The target was a DUF3168 domain-containing protein from the canis group, or possibly one domain of it.

Target sequence: MTNITKEIFNSIIKLFKSNNNLTNTITDIYDVIPNKVSLPYIYIYISNLKTLNTFNSNMLKIQLSCKIYCYQSNTLYTILNLITDLLVNHKSDIPNFEYEIAPEYSYNTNQHNEIAYALLNFTILAKKTHVNTTTN

Starting minibinder, 68 residues: PNFSVKKVVEIVKEYKAMELFPLPDFKDELMEKAGMTEDQAEFVYIYFFIQGKDELTDEAIAKIDALQ

The target's site consisted of tyrosine-rich strands (Tyr41, Tyr43, Tyr69, Tyr117) that also carried Lys67 and His112, flanked by loops around Asn35 and Asn113. All structures and binding outcomes here were computational estimates, and none was measured.

Each candidate was made from the baseline, meaning the best design so far. Residues below belong to the binder unless marked as the target's.

## Candidate 1

Phe21Trp/Tyr45Ser/Gln51Asp came out far behind the starting design in the prediction. Originally, Phe21 lay against target Ile33, while Tyr45 and Gln51 hydrogen-bonded to target Tyr41 and Asn113, respectively. The variant could not be placed reliably, so the damaging change remained unidentified.

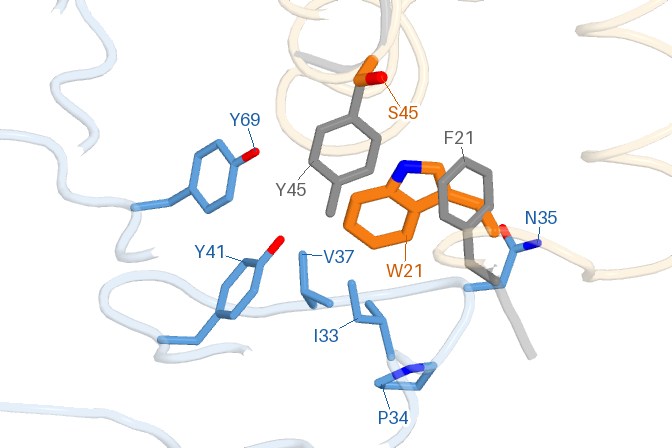
Phe21Trp and Tyr45Ser laid onto the earlier pose near target Ile33, Tyr41 and Tyr69, with old side chains gray, new ones orange and target residues blue. Throughout, dashed lines are the polar contacts of just the one model drawn; a bond that most other predictions lack is treated as absent in the text.

## Candidate 2

Glu19Asp left predicted affinity about the same and was not kept. Both residues bonded to target Asn35 backbone to backbone, which probably made side-chain length unimportant.

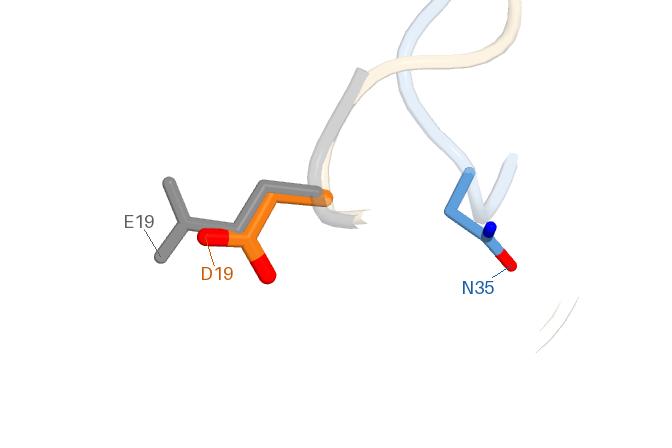
Glu19Asp beside target Asn35.

## Candidate 3

With Leu20Glu/Glu42Ile/Tyr45Phe, predicted affinity was far lower. In helix 3, the changes removed the carboxylate that engaged target Lys67 and Tyr69, and the hydroxyl that bonded to target Tyr41. Those losses may have mattered, but there was no dependable pose to check.

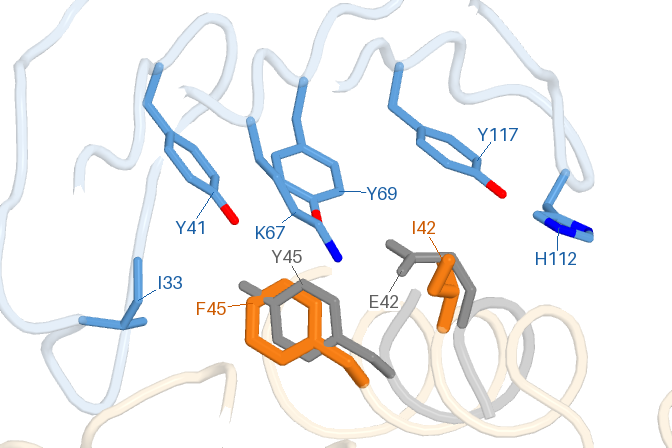
Glu42Ile and Tyr45Phe with target Tyr41, Lys67 and Tyr69.

## Candidate 4

Pro24Asn tied with the baseline in the prediction and was set aside. This helix 2 position shifted its packing from target Tyr43 to target Tyr45, apparently an even trade between aromatic neighbors.

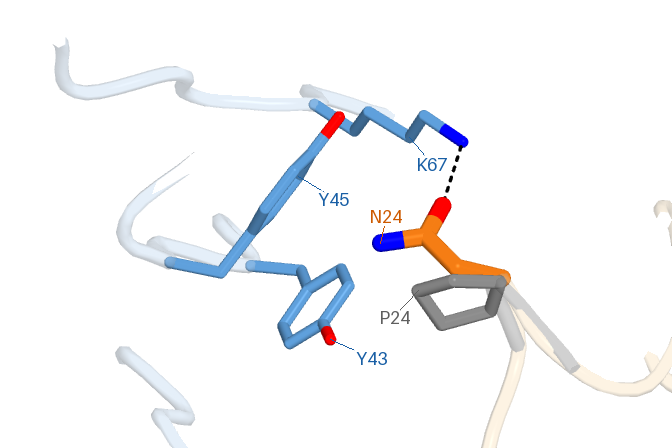
Pro24Asn near target Tyr43, Tyr45 and Lys67.

## Candidate 5

Leu20Arg gave higher predicted affinity and became the baseline. From the loop after helix 1, leucine had touched target Val32, whereas arginine also reached target Pro34. Nearby, Lys16 and Leu23 gained backbone hydrogen bonds to target Asn35 and Tyr43, although a few other contacts disappeared. The longer side chain may have seated the two loops together better.

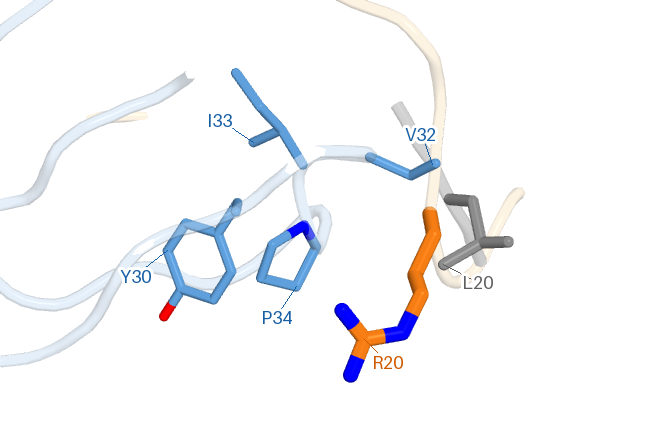
Leu20Arg alongside target Val32, Ile33 and Pro34.

## Candidate 6

Pro24Asn/Ile50His/Gln51Leu came out ahead in the prediction, and all three changes were carried forward. Asn24 added a backbone hydrogen bond to target Tyr43. His50, in helix 3, gave up target Tyr69 but still rested on target Leu39 and Ile115, and added packing and a hydrogen bond with target Tyr41. Leu51 exchanged hydrogen bonds to target Asn113 for broader contact across target Asn113, Glu114 and Ile115.

Since Pro24Asn alone had been neutral on the earlier baseline, positions 50 and 51 seemed the likelier contributors, though neither was isolated.

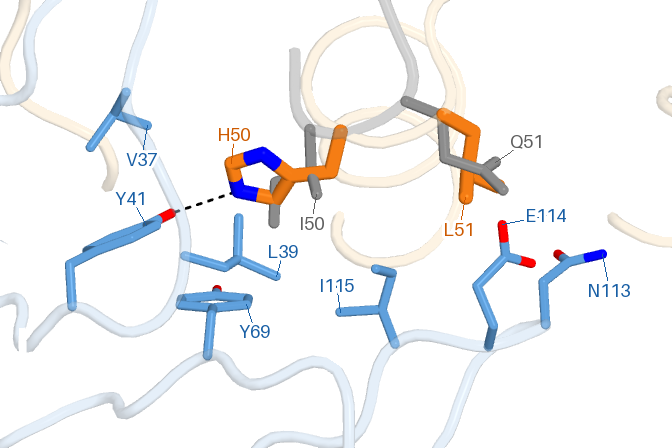
Ile50His and Gln51Leu among target Leu39, Tyr41, Asn113 and Ile115.

## Candidate 7

Asp39Glu made no appreciable difference to predicted affinity, so the baseline stayed. Aspartate in helix 3 only grazed target His112, and the longer glutamate merely brushed target Asn110 as well.

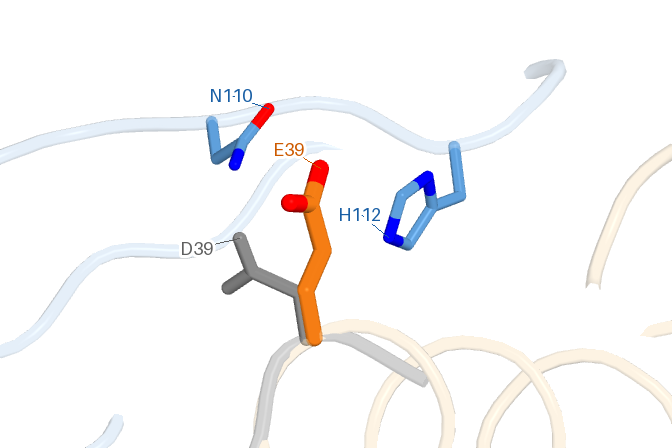
Asp39Glu near target Asn110 and His112.

## Candidate 8

Predicted affinity was much lower for Arg20Ile/Leu23Ile/Glu42Ile. Ile20 lacked the hydrogen bond that arginine made in this baseline to the backbone of target Val32. Ile23 kept its packing partners but lost its backbone bond to target Tyr43. Ile42 could supply neither the salt bridge to target Lys67 nor the hydrogen bond to target Tyr69. Hydrophobic contact seemed a poor substitute for these polar links taken together.

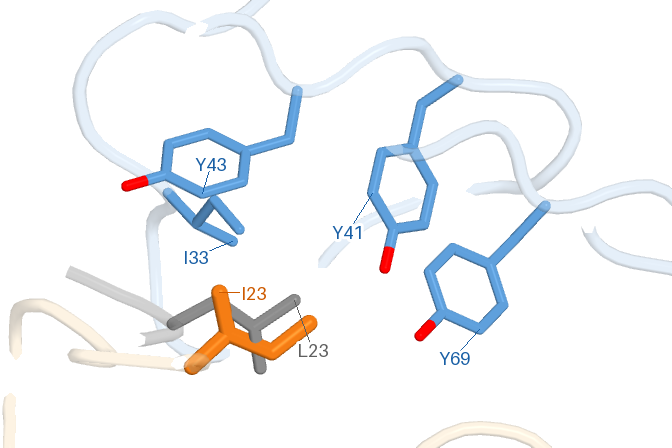
Leu23Ile with target Ile33, Tyr43 and Tyr69.

## Candidate 9

Met18Ile/Glu42Ala/Tyr45Arg finished far behind in the prediction. Met18 had bonded to target Asn35 through its backbone, while Glu42 and Tyr45 both leaned on target Tyr69. Removing an acid and adding a positive charge may have suited a site containing target Lys67 poorly, but the modelled placement was too uncertain to tell.

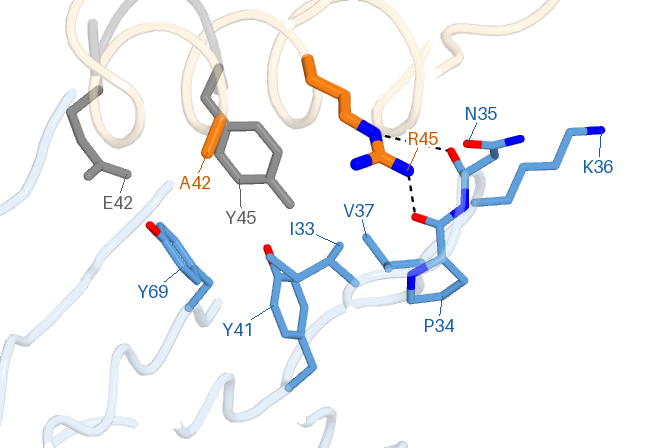
Tyr45Arg and Glu42Ala with target Ile33, Tyr41 and Tyr69.

## Candidate 10

Lys16Glu/Arg20Ile/Glu42Ser lowered predicted affinity sharply. Position 16, in helix 1, lost its backbone bond to target Asn35, and Ile20 touched target Val32 without hydrogen-bonding. Ser42 retained contact only with target Tyr117, presumably being too short to do glutamate's job. New bonds elsewhere, including Lys27 to target Tyr69, evidently did not compensate.

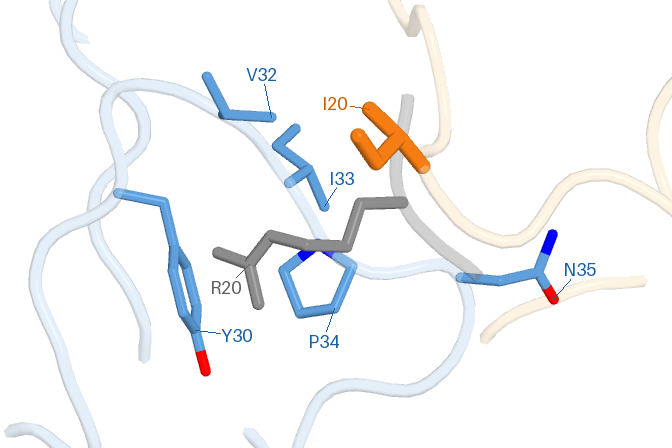
Arg20Ile beside target Val32 and Pro34.

## Candidate 11

The prediction put Arg20His/Phe21Leu/Asp39Trp far behind the baseline. His20 lay along the target loop without arginine's hydrogen bond, Leu21 preserved the backbone pairing with target Ile33, and Trp39 settled against target Asn110 and Tyr117. Meanwhile, Leu23 and Asn24 lost their backbone bonds to target Tyr43, suggesting that the added packing came with a poorer fit for helix 2.

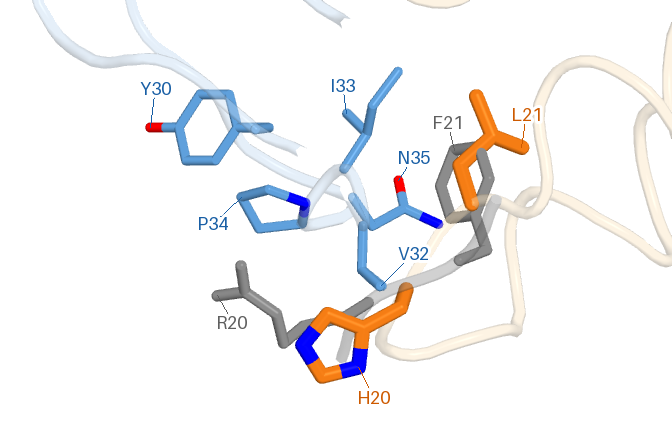
Arg20His and Phe21Leu along target Val32, Ile33 and Pro34.

## Candidate 12

For Tyr45Phe/Phe49His/His50Glu, predicted affinity was lower. Phe45 had no hydroxyl to offer target Tyr41. Glu50 still bonded to that tyrosine but lost contact with target Leu39 and Ile115, nonpolar neighbors that probably suited a ring better than a carboxylate. His49 gained hydrogen bonds to the backbone of target Pro34 and Asn35, apparently too little to offset the losses.

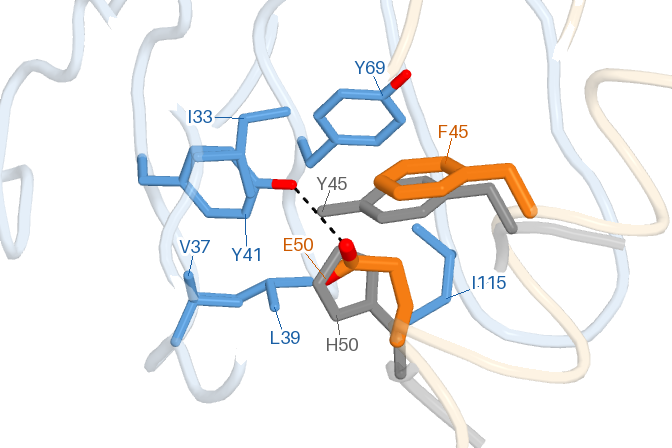
His50Glu and Tyr45Phe among target Leu39, Tyr41, Tyr69 and Ile115.

## Candidate 13

Glu19Lys/Arg20His/Leu51Ala came out behind in the prediction. Lys19 maintained the backbone pairing with target Asn35, but His20 lost the hydrogen bond to target Val32 and the contact with target Pro34. The small Ala51 no longer reached target Glu114 or Ile115. Reduced coverage of either target loop could have been responsible.

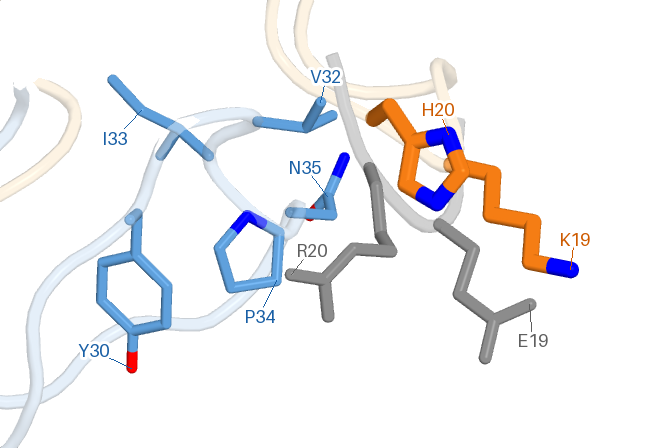
Arg20His and Glu19Lys near target Val32, Pro34 and Asn35.

## Candidate 14

Met18Phe/Glu19Gln/Arg20Lys had lower predicted affinity. Positions 18 and 19 held their backbone bonds to target Asn35, while Lys20 simply rested on target Val32, without arginine's hydrogen bond or its reach to target Pro34. This hinted that positive charge alone could not replace the guanidinium group, though the other changes may have contributed.

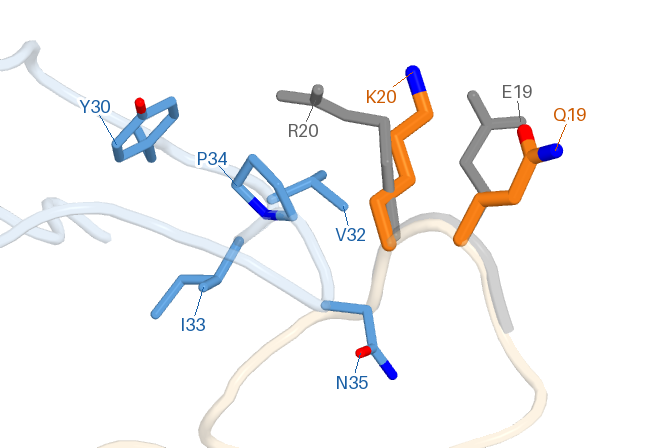
Arg20Lys and Glu19Gln with target Val32, Pro34 and Asn35.

## Candidate 15

Predicted affinity was higher with Pro22Asn/Met36Leu/Asp39Glu, which became the baseline. Pro22, just before helix 2, had only skimmed the target, whereas asparagine hydrogen-bonded to target Tyr43. Asn24 gained a bond to the same tyrosine as Leu23 lost one. Position 36 made no consistent target contact before or after, and Asp39Glu alone had been neutral. Asn22 was thus a plausible but unproven source of the gain.

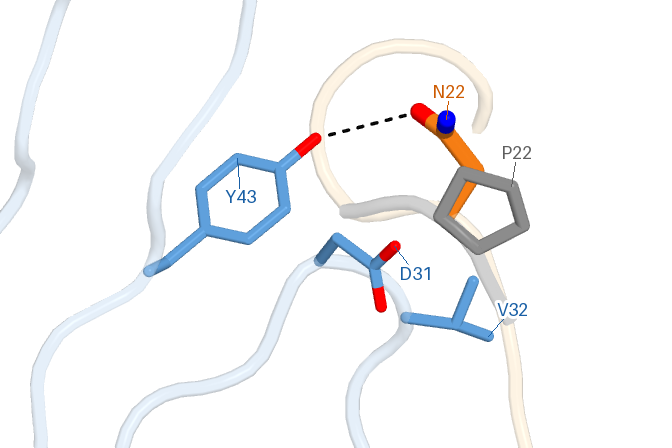
Pro22Asn near target Asp31, Val32 and Tyr43.

## Candidate 16

Glu39Gly/Glu42Ser/Leu67Arg fell behind the new baseline in the prediction. Ser42 lost glutamate's links to target Lys67 and Tyr69, which probably outweighed a new hydrogen bond from Arg67, near the binder's C-terminus, to target His112. Gly39 gave up little contact, although glycine can also destabilize a helix.

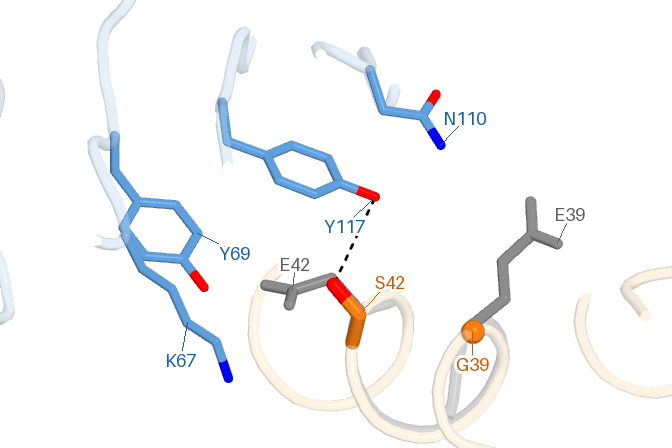
Glu42Ser and Glu39Gly with target Lys67, Tyr69, Asn110 and Tyr117.

## Candidate 17

Tyr45Leu left predicted affinity essentially unchanged and was not adopted. Leucine still lay against target Tyr69 but could not hydrogen-bond to target Tyr41. The salt bridge from Glu42 to target Lys67 also disappeared, while Asn24 picked up a bond to that lysine. Neither lost interaction appeared indispensable in this setting.

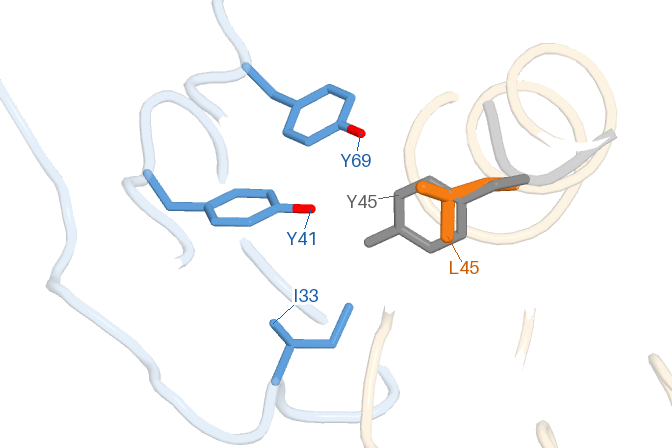
Tyr45Leu beside target Ile33, Tyr41 and Tyr69.

## Candidate 18

With Glu19Tyr/Arg20Tyr/Phe49Thr, predicted affinity was lower. Tyr19 retained the backbone pairing with target Asn35, and Thr49 lost only a glancing contact there. Tyr20 touched target Pro34 but made no hydrogen bond to target Val32, the clearest local loss and a possible cause.

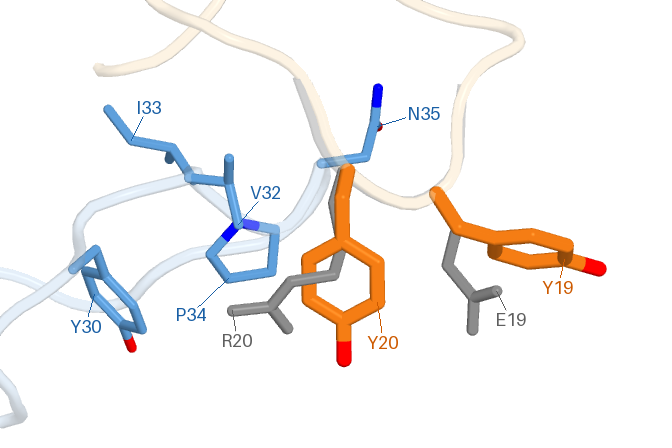
Arg20Tyr and Glu19Tyr along target Val32, Pro34 and Asn35.

## Candidate 19

Arg20Glu/Lys27Thr/His50Leu came out about level in the prediction, leaving the baseline in place. Glu20 and Leu50 kept some packing but lost the hydrogen bonds to target Val32 and Tyr41, respectively. Thr27, in helix 2, removed a positive charge close to target Lys67, which gained a bond from Asn24. Relief of that repulsion may have balanced the losses, but the contacts did not settle it.

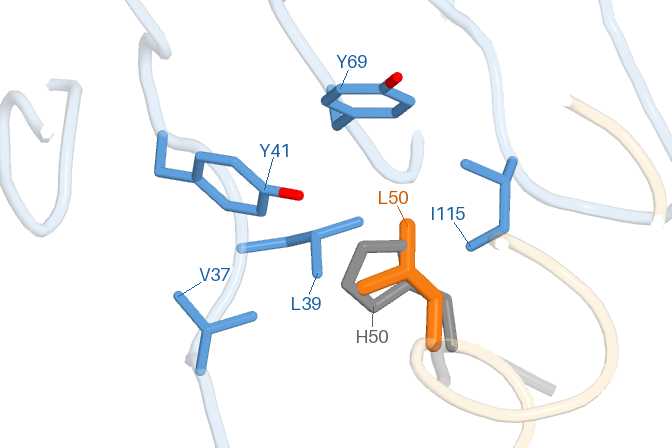
His50Leu among target Leu39, Tyr41, Tyr69 and Ile115.

## The final design and what the target favored

Candidate 15 was the best overall, with far higher predicted affinity than the start and a confidently modelled interface. It carried Leu20Arg/Pro22Asn/Pro24Asn/Met36Leu/Asp39Glu/Ile50His/Gln51Leu.

Final sequence: PNFSVKKVVEIVKEYKAMERFNLNDFKDELMEKAGLTEEQAEFVYIYFFHLGKDELTDEAIAKIDALQ

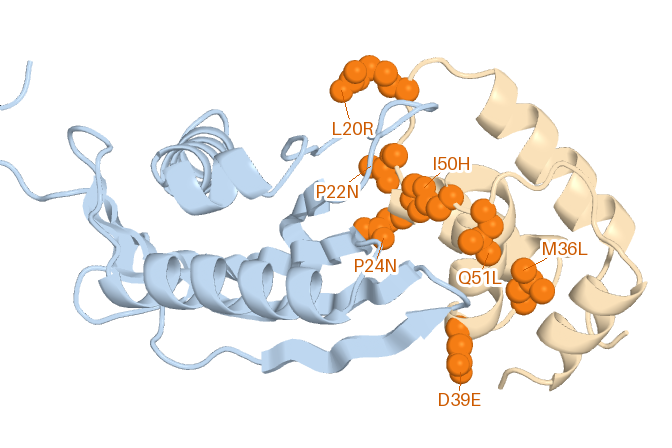
The final complex, with the target pale blue, the binder pale orange and side chains that differ from the start as orange spheres.

The predictions favored a binder loop that paired its backbone with target Ile33 and Asn35, with arginine at position 20 reaching target Val32 and Pro34. Leu20Arg was the only change to raise predicted affinity when tried alone. Every candidate that replaced the arginine fell behind, except the one combining glutamate with Lys27Thr/His50Leu.

Over the strands, the favored arrangement mixed hydrophobic packing from Leu23 and Ile46 with polar partners for the tyrosines: Asn22 and Asn24 for target Tyr43, and Glu42 for target Tyr69 and the nearby target Lys67. Position 45 accepted tyrosine or leucine against target Tyr69. Around target Leu39 and Ile115, the predictions preferred side chains able to cover nonpolar surface, such as His50 and Leu51, while positions 19 and 39 took either acid.

The main thing to avoid, by these predictions, was a small or nonpolar residue at position 42. Every candidate with one fell behind, although always alongside other changes. Combinations that put an acid at 50, shrank 51 to alanine or loosened the hold of Asn24 on target Tyr43 were also disfavored.